How can a small helical protein grip a surface where hydrophobic and aromatic side chains lie among lysines and glutamates? It has to cover the oily patches without burying unpaired charges. That is the problem a 63-residue minibinder faces on the Flavobacterium protein called Bacteriocin-protection, YdeI or OmpD-Associated.

Target sequence: MEFETILETFKDHAIGYGPHVKIPEEVYQNMLNISKDKRVICTINQTVRLHSALLQKSGMYFILFNQPLVKKQKWSIGEVLTVHLAPDDSTYGMPISEEFQEVLASDPEGSDWFHQLTPGKQRSLLHVINKIKSSQLKIERSFVILEHLKKQQGKLDYQILNQDIKAFHEKMKF

Starting binder: NEEEEKDDFMVSAAPEEEKEPLRSLFKTLSEDDDREDDVIEGESKLARIRRIYRKARNAYYYN

Co-folded model of the target and the binder:
């Protein structure tokens, strides 16, 4: 489904006032019915392709964009964008790095715990890894994430995960 | 479902300001470093990943 919309930002910082576009209600409802986990492929101006979430708040339907993307594309607030939405049929609704994919393949027990997480939790962990640039650090962080899940018996706890990362780092100092 | 929307909102949203404690923690979890990749001449990317994984696992359990 294709439509034109305006790049906006939120005036109130309380919600995550990042760049976004509104979705017509009919488009939102149609995409909600045919997508899995509210995941869509968002193509902007026929050139930029994103894995995105259908979001709703206070009667508004929207897709968020991150600031680095908006800066790279040199889009301005108030600019008209052409948006195409399709269902996201990918395994996770988000890219998986080769590093994490191989660590999952190397750790069947950790992989089982990861795949028992809700899809949203899976995406959160994928996002954490995808933001890292260093391939070596991606591999190490992937390892620590899976060890955390084993230790916590599938209960993802970000505070404890951060502690586990620090403990790993201390071991690697030597 | 509300927990799922919150997770996707956090992943999708990237506000410039770091006011939320959970967002600060997410940023810390994704912090990079300046290390260059440990490359062996002639080694495939997959072989490098497996080697680094084994090194990490060995250091974690046996050191």
């Amino acid at each position: 489904m294709e439509f034109e919309t305006i790049l906006e930002t939120f005036k109130d910082h309380a919600i995550g006032y990042g760049p976004h576009v509104k979705i017509p209600e009919e488009v939102y409802q149609n995409m909600l019915n045919i997508s899995k986990d509210k995941r869509v492929i968002c193509t902007i101006n026929q050139t930029v392709r994103l894995h995105s979430a259908l979001l709703q708040k206070s009667g508004m339907y929207f897709i968020l964009f991150n600031q680095p993307l908006v800066k790279k594309q040199k889009w301005s607030i108030g600019e008209v964008l052409t948006v195409h939405l399709a269902p996201d049929d990918s395994t996770y609704g988000m890219p998986i790095s080769e590093e994490f994919q191989e660590v999952l393949a190397s750790d069947p027990e950790g992989s089982d715990w990861f795949h028992q997480l809700t899809p949203g939790k899976q995406r959160s962990l994928l996002h954490v890894i995808n933001k890292i640039k260093s391939s070596q650090l991606k591999i190490e962080r992937s390892f620590v994430i899976l060890e955390h899940l084993k230790k916590q018996q599938g209960k993802l706890d970000y505070q404890i995960l951060n502690q586990d990362i620090k403990a790993f780092h201390e071991k690697m100092k030597f | 479902n509300e927990e799922e929307e919150k997770d996707d909102f956090m992943v999708s949203a990237a506000p410039e300001e770091e006011k939320e404690p959970l967002r600060s923690l997410f940023k810390t979890l994704s912090e990079d470093d300046d290390r260059e990749d440990d490359v062996i001449e002639g080694e495939s990317k997959l072989a490098r990943i497996r080697r680094i994984y084994r090194k990490a696992r060995n250091a974690y359990y046996y050191n």

Every structure and verdict here is computed rather than measured. Each variant is built on and compared with the reference, the best design so far. Edited residues belong to the binder, and their contact partners to the target.

L25, in helix 2, rests against target Y158 and N162. Is the L25→W variant predicted to bind more tightly or more loosely than the reference?

Result: Neither; it is predicted to bind about as well. Tryptophan keeps both partners and adds target Q159, so there seems to be room for bulk but little reward. The starting design remains the reference.

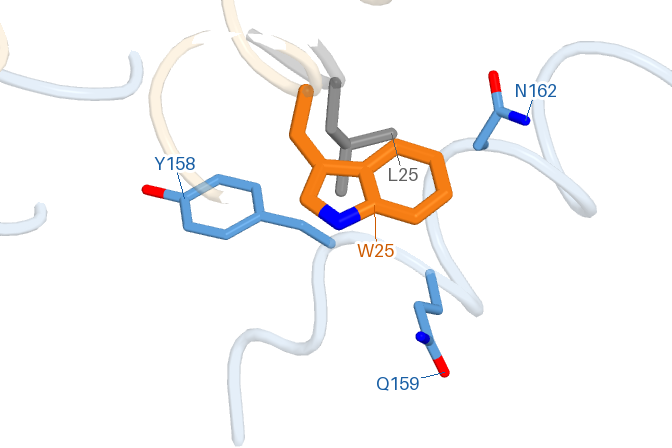
L25→W, with the old side chain in gray, the new one in orange, and target Y158, Q159 and N162 in blue. These views use one predicted model apiece and draw its polar contacts as dashes; the text goes by what most predictions agree on, which may be fewer bonds.

F9, in helix 1, lies against target F62 and L64. Which label fits F9→N: beneficial, detrimental or neutral?

Result: Neutral, by prediction. The binder shifts, and asparagine hydrogen-bonds to the backbone of target F65, perhaps compensating for the lost aromatic packing.

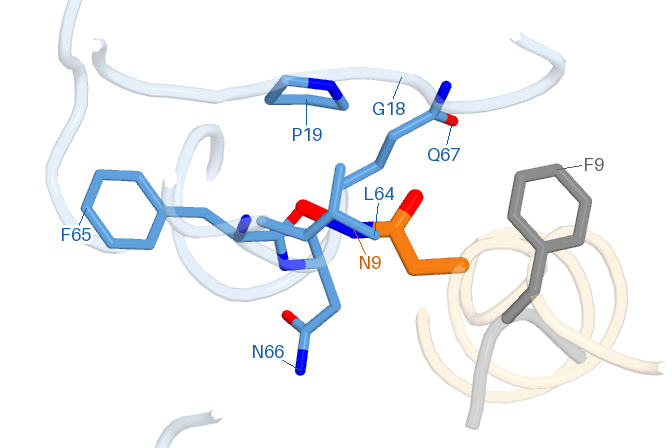
F9→N near target L64, F65 and N66, with the old binder overlaid on the new pose.

A13, in helix 1, grazes target L64, while I52, in helix 3, meets Q136 and I139. Would you expect A13→L with I52→Y to help the binder engage?

Result: Yes, the pair should help, and this variant becomes the reference. L13 brushes target L55 and L64, Y52 adds S135, and the binder repositions, bringing its E18 to target K121. The larger side chains may fill the interface better, though neither can be credited alone.

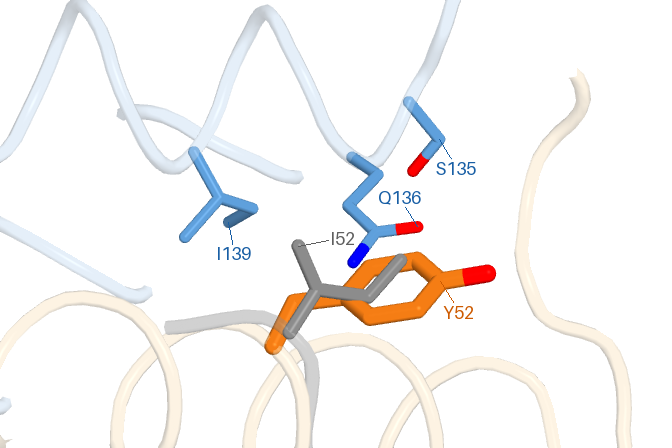
I52→Y beside target S135, Q136 and I139.

F26, in helix 2, contacts target H127 and V128. Does F26→H tighten or loosen predicted binding?

Result: Neither; the two designs rank about level. Histidine lies against target K131 in a shifted pose, suggesting that the binder can adjust to losing the phenyl ring.

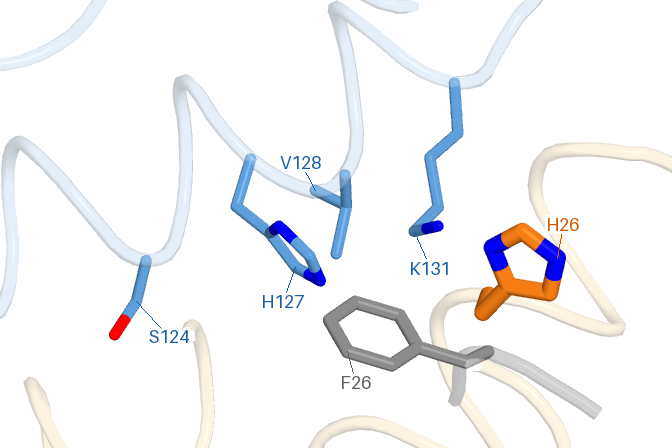
F26→H among target S124, H127, V128 and K131.

L22, in helix 2, sits against target S124 and Y158. Is L22→H beneficial, detrimental or neutral?

Result: Detrimental, in the prediction. Histidine keeps Y158 but loses S124 as the binder moves. A flat, polar ring probably fits here less well than leucine's branched hydrocarbon, and L22 stays.

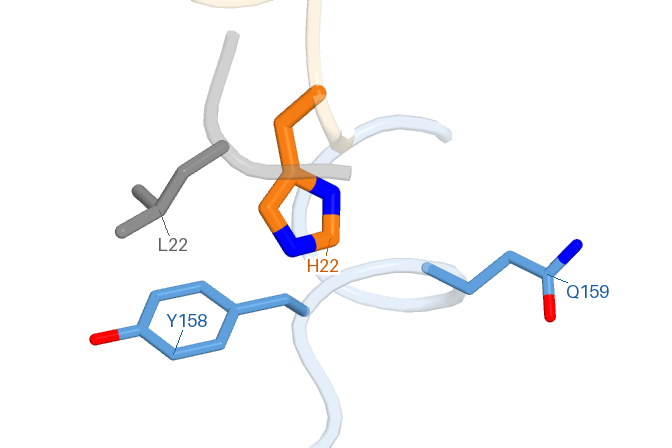
L22→H near target Y158 and Q159, with the old binder overlaid on the new pose.

L13 makes only glancing contact with target L55 and L64. Should L13→K help engagement?

Result: No, it is expected to hinder it. Lysine skims only L55. Such light contacts explain little, but a charge beside two target leucines is plausibly unfavorable.

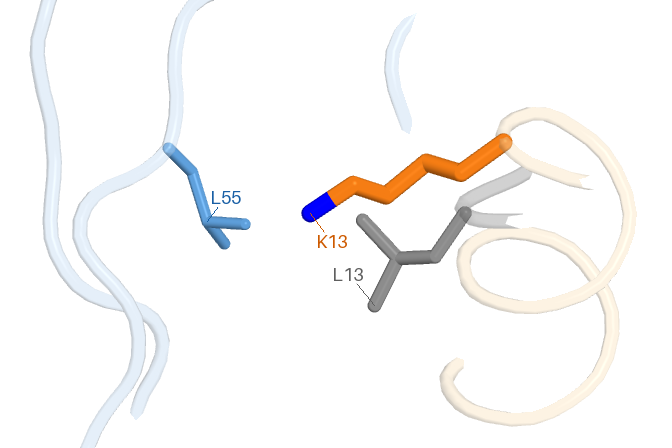
L13→K beside target L55, with the old binder superimposed on the new pose.

Y52 covers target S135, Q136 and I139. Is the Y52→V variant modelled to hold more tightly or more loosely?

Result: More loosely, by prediction. Valine retains Q136 and I139 but no longer reaches S135. It is probably too short to cover the surface that tyrosine spans.

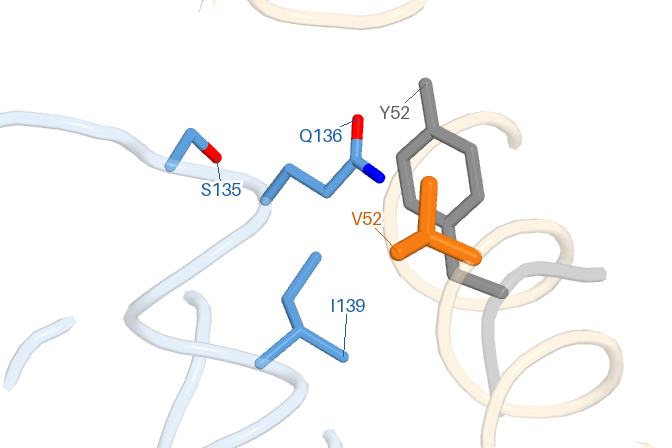
Y52→V with target S135, Q136 and I139.

L29, in helix 2, touches target V128 and R141. How would you label L29→T: beneficial, detrimental or neutral?

Result: Neutral, as computed. Threonine has no lasting partner, but binder E31 gains a hydrogen bond to target H169 and binder D32 meets target L137. These gains may offset the loss.

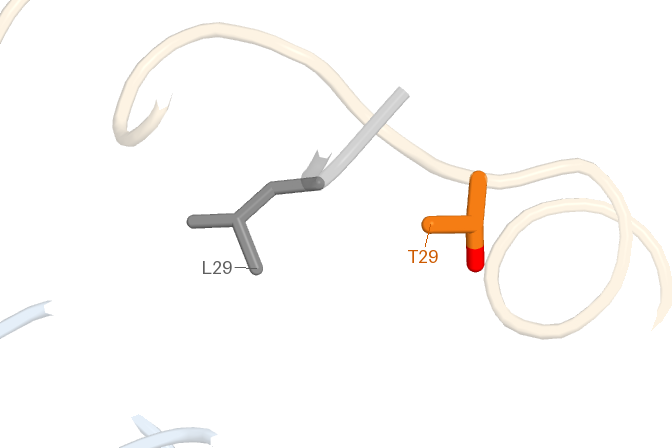
L29→T, with the old binder overlaid on the new pose and no target residue near enough to draw.

L22 contacts target S124 and Y158, and K55, in helix 3, just reaches Q136. Would you expect L22→H with K55→T to help?

Result: No, the pair should hinder engagement. The pose changes, H22 again loses S124, and T55 finds no stable contact. Since L22→H also fares worse alone, it may be enough to explain the decline.

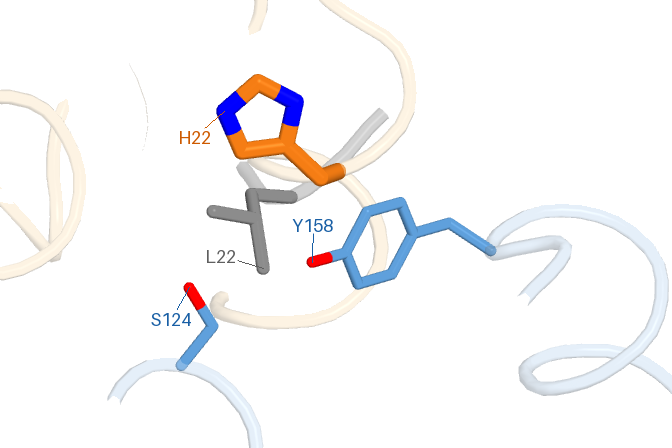
L22→H beside target S124 and Y158.

K45, in helix 3, forms a salt bridge with target E98. Does K45→H make modelled binding tighter or looser?

Result: Neither; predicted binding is much the same. Histidine still lies against E98 and hydrogen-bonds to it, which apparently serves as well as the charge pair.

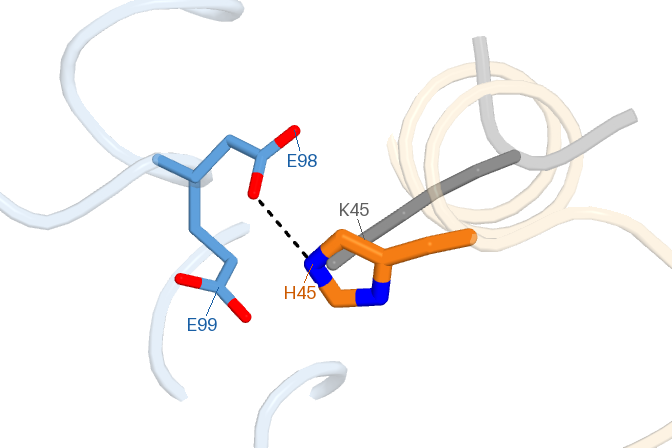
K45→H near target E98 and E99.

F26 rests its ring on target H127 and V128. Choose a label for F26→S: beneficial, detrimental or neutral?

Result: Neutral, in the model. Serine hydrogen-bonds to target K131 as the binder resettles. With both histidine and serine tolerated, this position does not appear to need a large hydrophobic group.

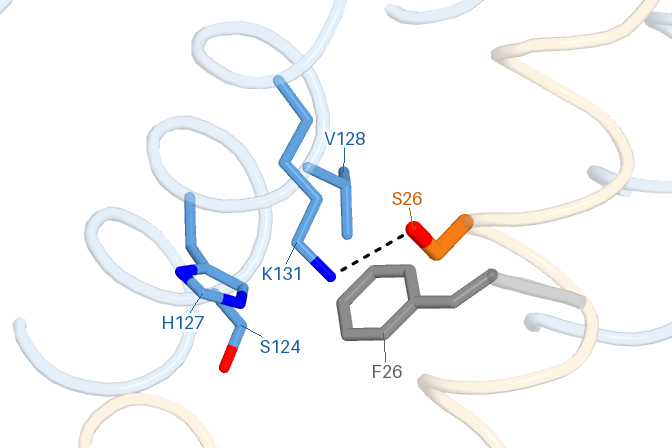
F26→S among target S124, H127, V128 and K131.

A56, in helix 3, nestles against target E140 and F143. Is A56→I likely to help the binder engage?

Result: No, it is predicted to hinder engagement. Isoleucine adds target I139, but the binder shifts, and its F9, M10 and E18 lose contacts. The branched side chain may act as a wedge where a methyl group lets the helix sit close.

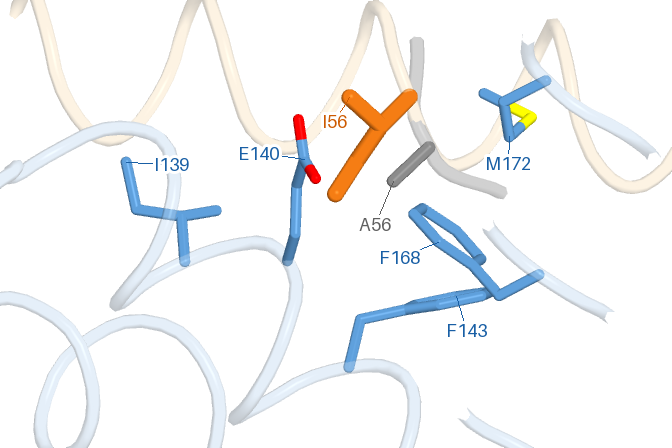
A56→I surrounded by target I139, E140, F143, F168 and M172.

D8, in helix 1, lightly touches target Y17. Should the D8→E variant bind more tightly or more loosely?

Result: More tightly, by prediction, and it becomes the reference. Glutamate also only grazes Y17, so the local contacts do not explain the gain. Elsewhere, binder L25 reaches target V128 and binder A56 reaches target F168, possibly reflecting better seating.

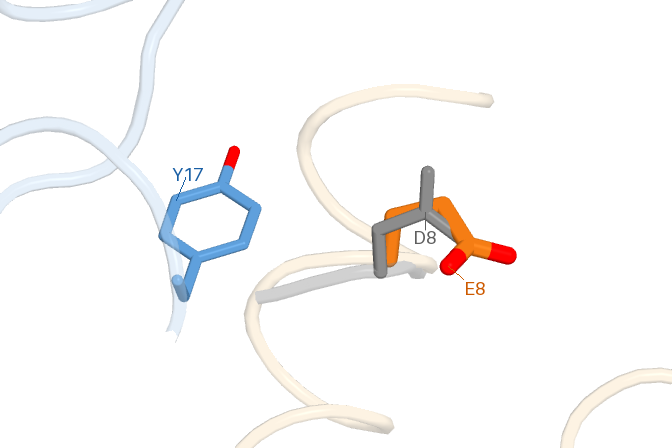
D8→E beside target Y17.

F9 now contacts target Y17, L64, F65 and N66, while L25 meets V128, L161 and N162. Is F9→S with L25→V beneficial, detrimental or neutral?

Result: Detrimental, as modelled. In a rearranged pose, S9 touches target P68 and L69 and hydrogen-bonds through its backbone to N66, while V25 touches V128 and Y158. Shrinking both side chains probably sacrifices hydrophobic burial, but their effects cannot be separated.

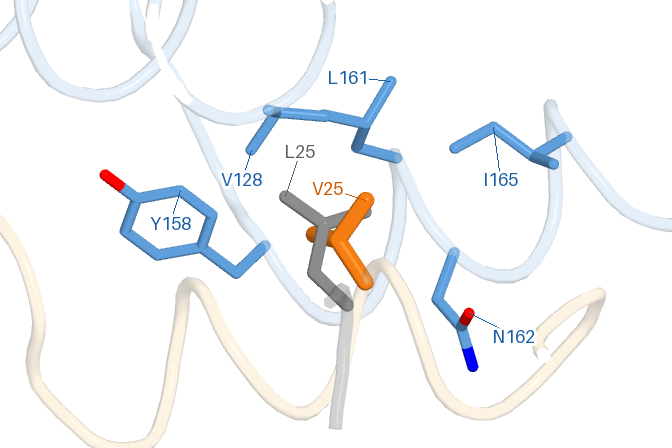
L25→V among target V128, Y158, L161, N162 and I165.

D7, in helix 1, hydrogen-bonds to target H127 and pairs with K131; E18, in helix 2, pairs with target K121 and leans on Y158. Would you expect D7→L with E18→L to help?

Result: No, engagement is expected to suffer. L7 merely brushes K131, and L18 keeps only Y158. Losing two salt bridges and a hydrogen bond is the likely cost, since leucine's side chain can form neither.

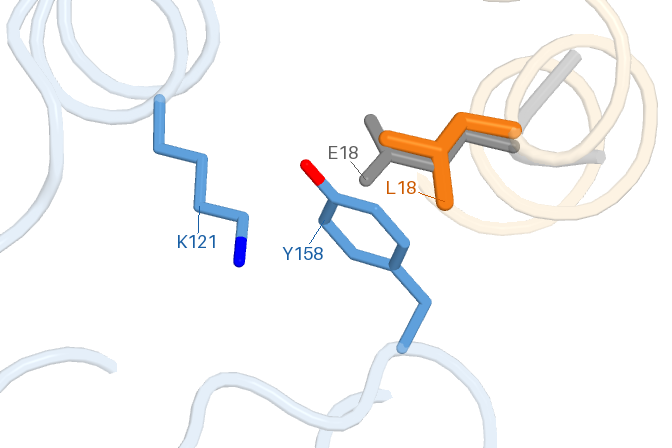
E18→L near target K121 and Y158.

E18 has its salt bridge to target K121 and its contact with Y158. Does E18→V alone tighten or loosen predicted binding?

Result: Neither; it is expected to bind about as well. Valine keeps Y158 without the salt bridge, so that charge pair seems dispensable. This points toward D7→L in the previous variant, although valine and leucine need not behave alike.

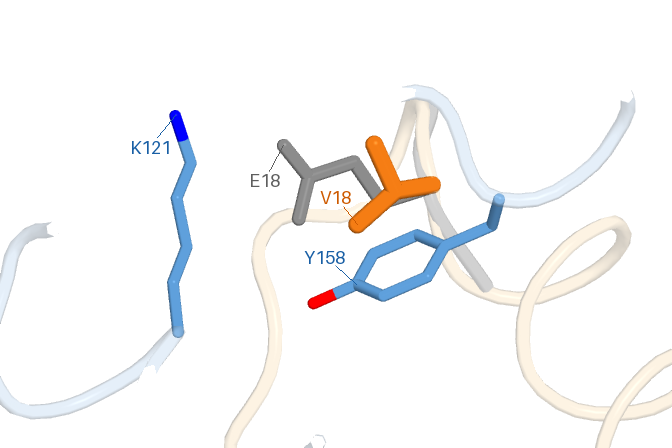
E18→V near target K121 and Y158.

D32, in helix 2, forms a salt bridge with target R141 and touches H169. Which describes D32→L: beneficial, detrimental or neutral?

Result: Beneficial, by prediction, and the edit joins the reference. Leucine gives up the salt bridge and stays against H169, while the backbone of binder A59 gains a hydrogen bond to target K171. A nonpolar group may suit the histidine ring better, without the cost of stripping water from a carboxylate.

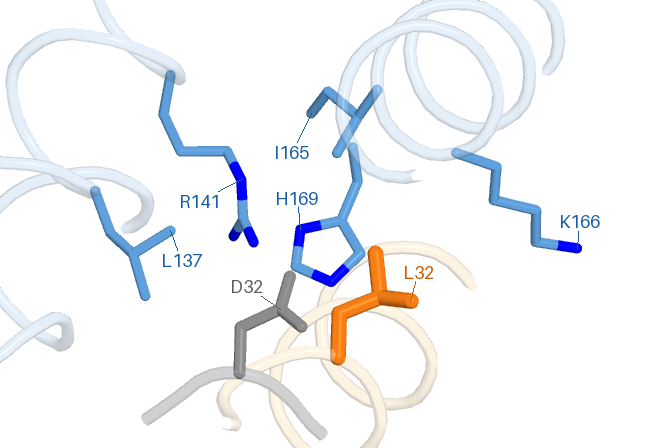
D32→L among target L137, R141, I165, K166 and H169.

Y61, in helix 3, hydrogen-bonds to target E147. Should Y61→N help the binder engage?

Result: No, predicted engagement seems unaffected. Asparagine makes no persistent contact, while binder S24 gains a hydrogen bond to target N162. The bond at the helix end may be worth little, or be compensated. The reference keeps Y61.

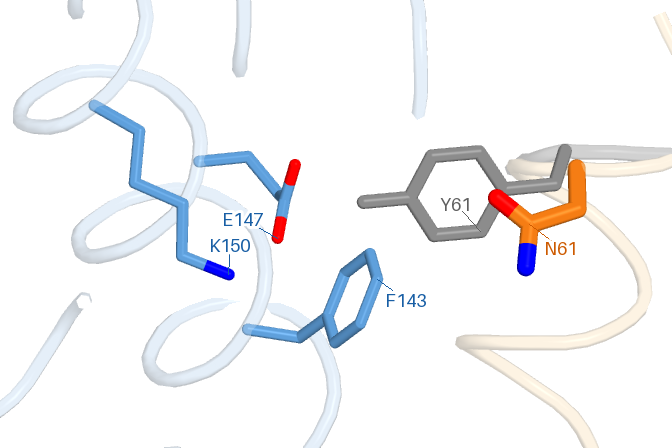
Y61→N near target F143, E147 and K150.

The best design overall carries D8→E, A13→L, D32→L and I52→Y. It ranks far above the start, and its interface is predicted with confidence.

Final binder: NEEEEKDEFMVSLAPEEEKEPLRSLFKTLSELDDREDDVIEGESKLARIRRYYRKARNAYYYN

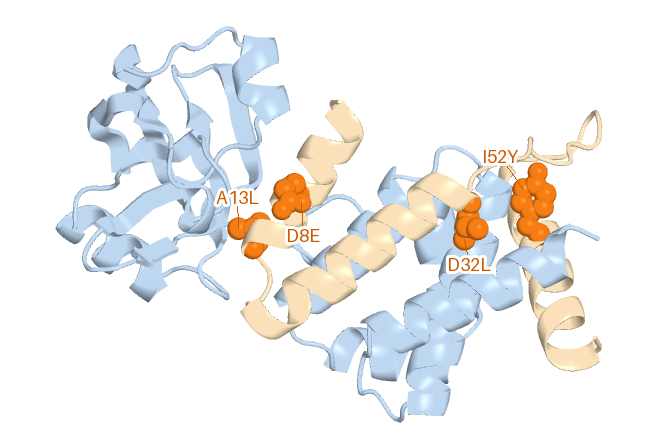
The final complex, with the target in pale blue, the binder in pale orange and the side chains that differ from the start as orange spheres.

What, then, does this target want from a binder? In helix 3, the predictions favor a large side chain such as tyrosine at 52, spanning target S135, Q136 and I139, and a small one at 56, against target F143. Binder I49, Y53 and Y60 extend that face, though no variant tests them. In helix 2, they favor leucine at 22, against target S124 and Y158, and at 32, against target H169. In helix 1, they prefer leucine to lysine at 13 and, for unclear reasons, glutamate to aspartate at 8. An acid at 7, facing target H127 and K131, is probably worth keeping.

Binder positions 18, 26, 29, 45 and 61 tolerate the single edits tried, so a visible contact is not always a needed one. The predictions argue against histidine at 22, positive charge at 13, a short side chain at 52, bulk at 56, shrinking 9 and 25 together, and replacing the acids at both 7 and 18 with leucine.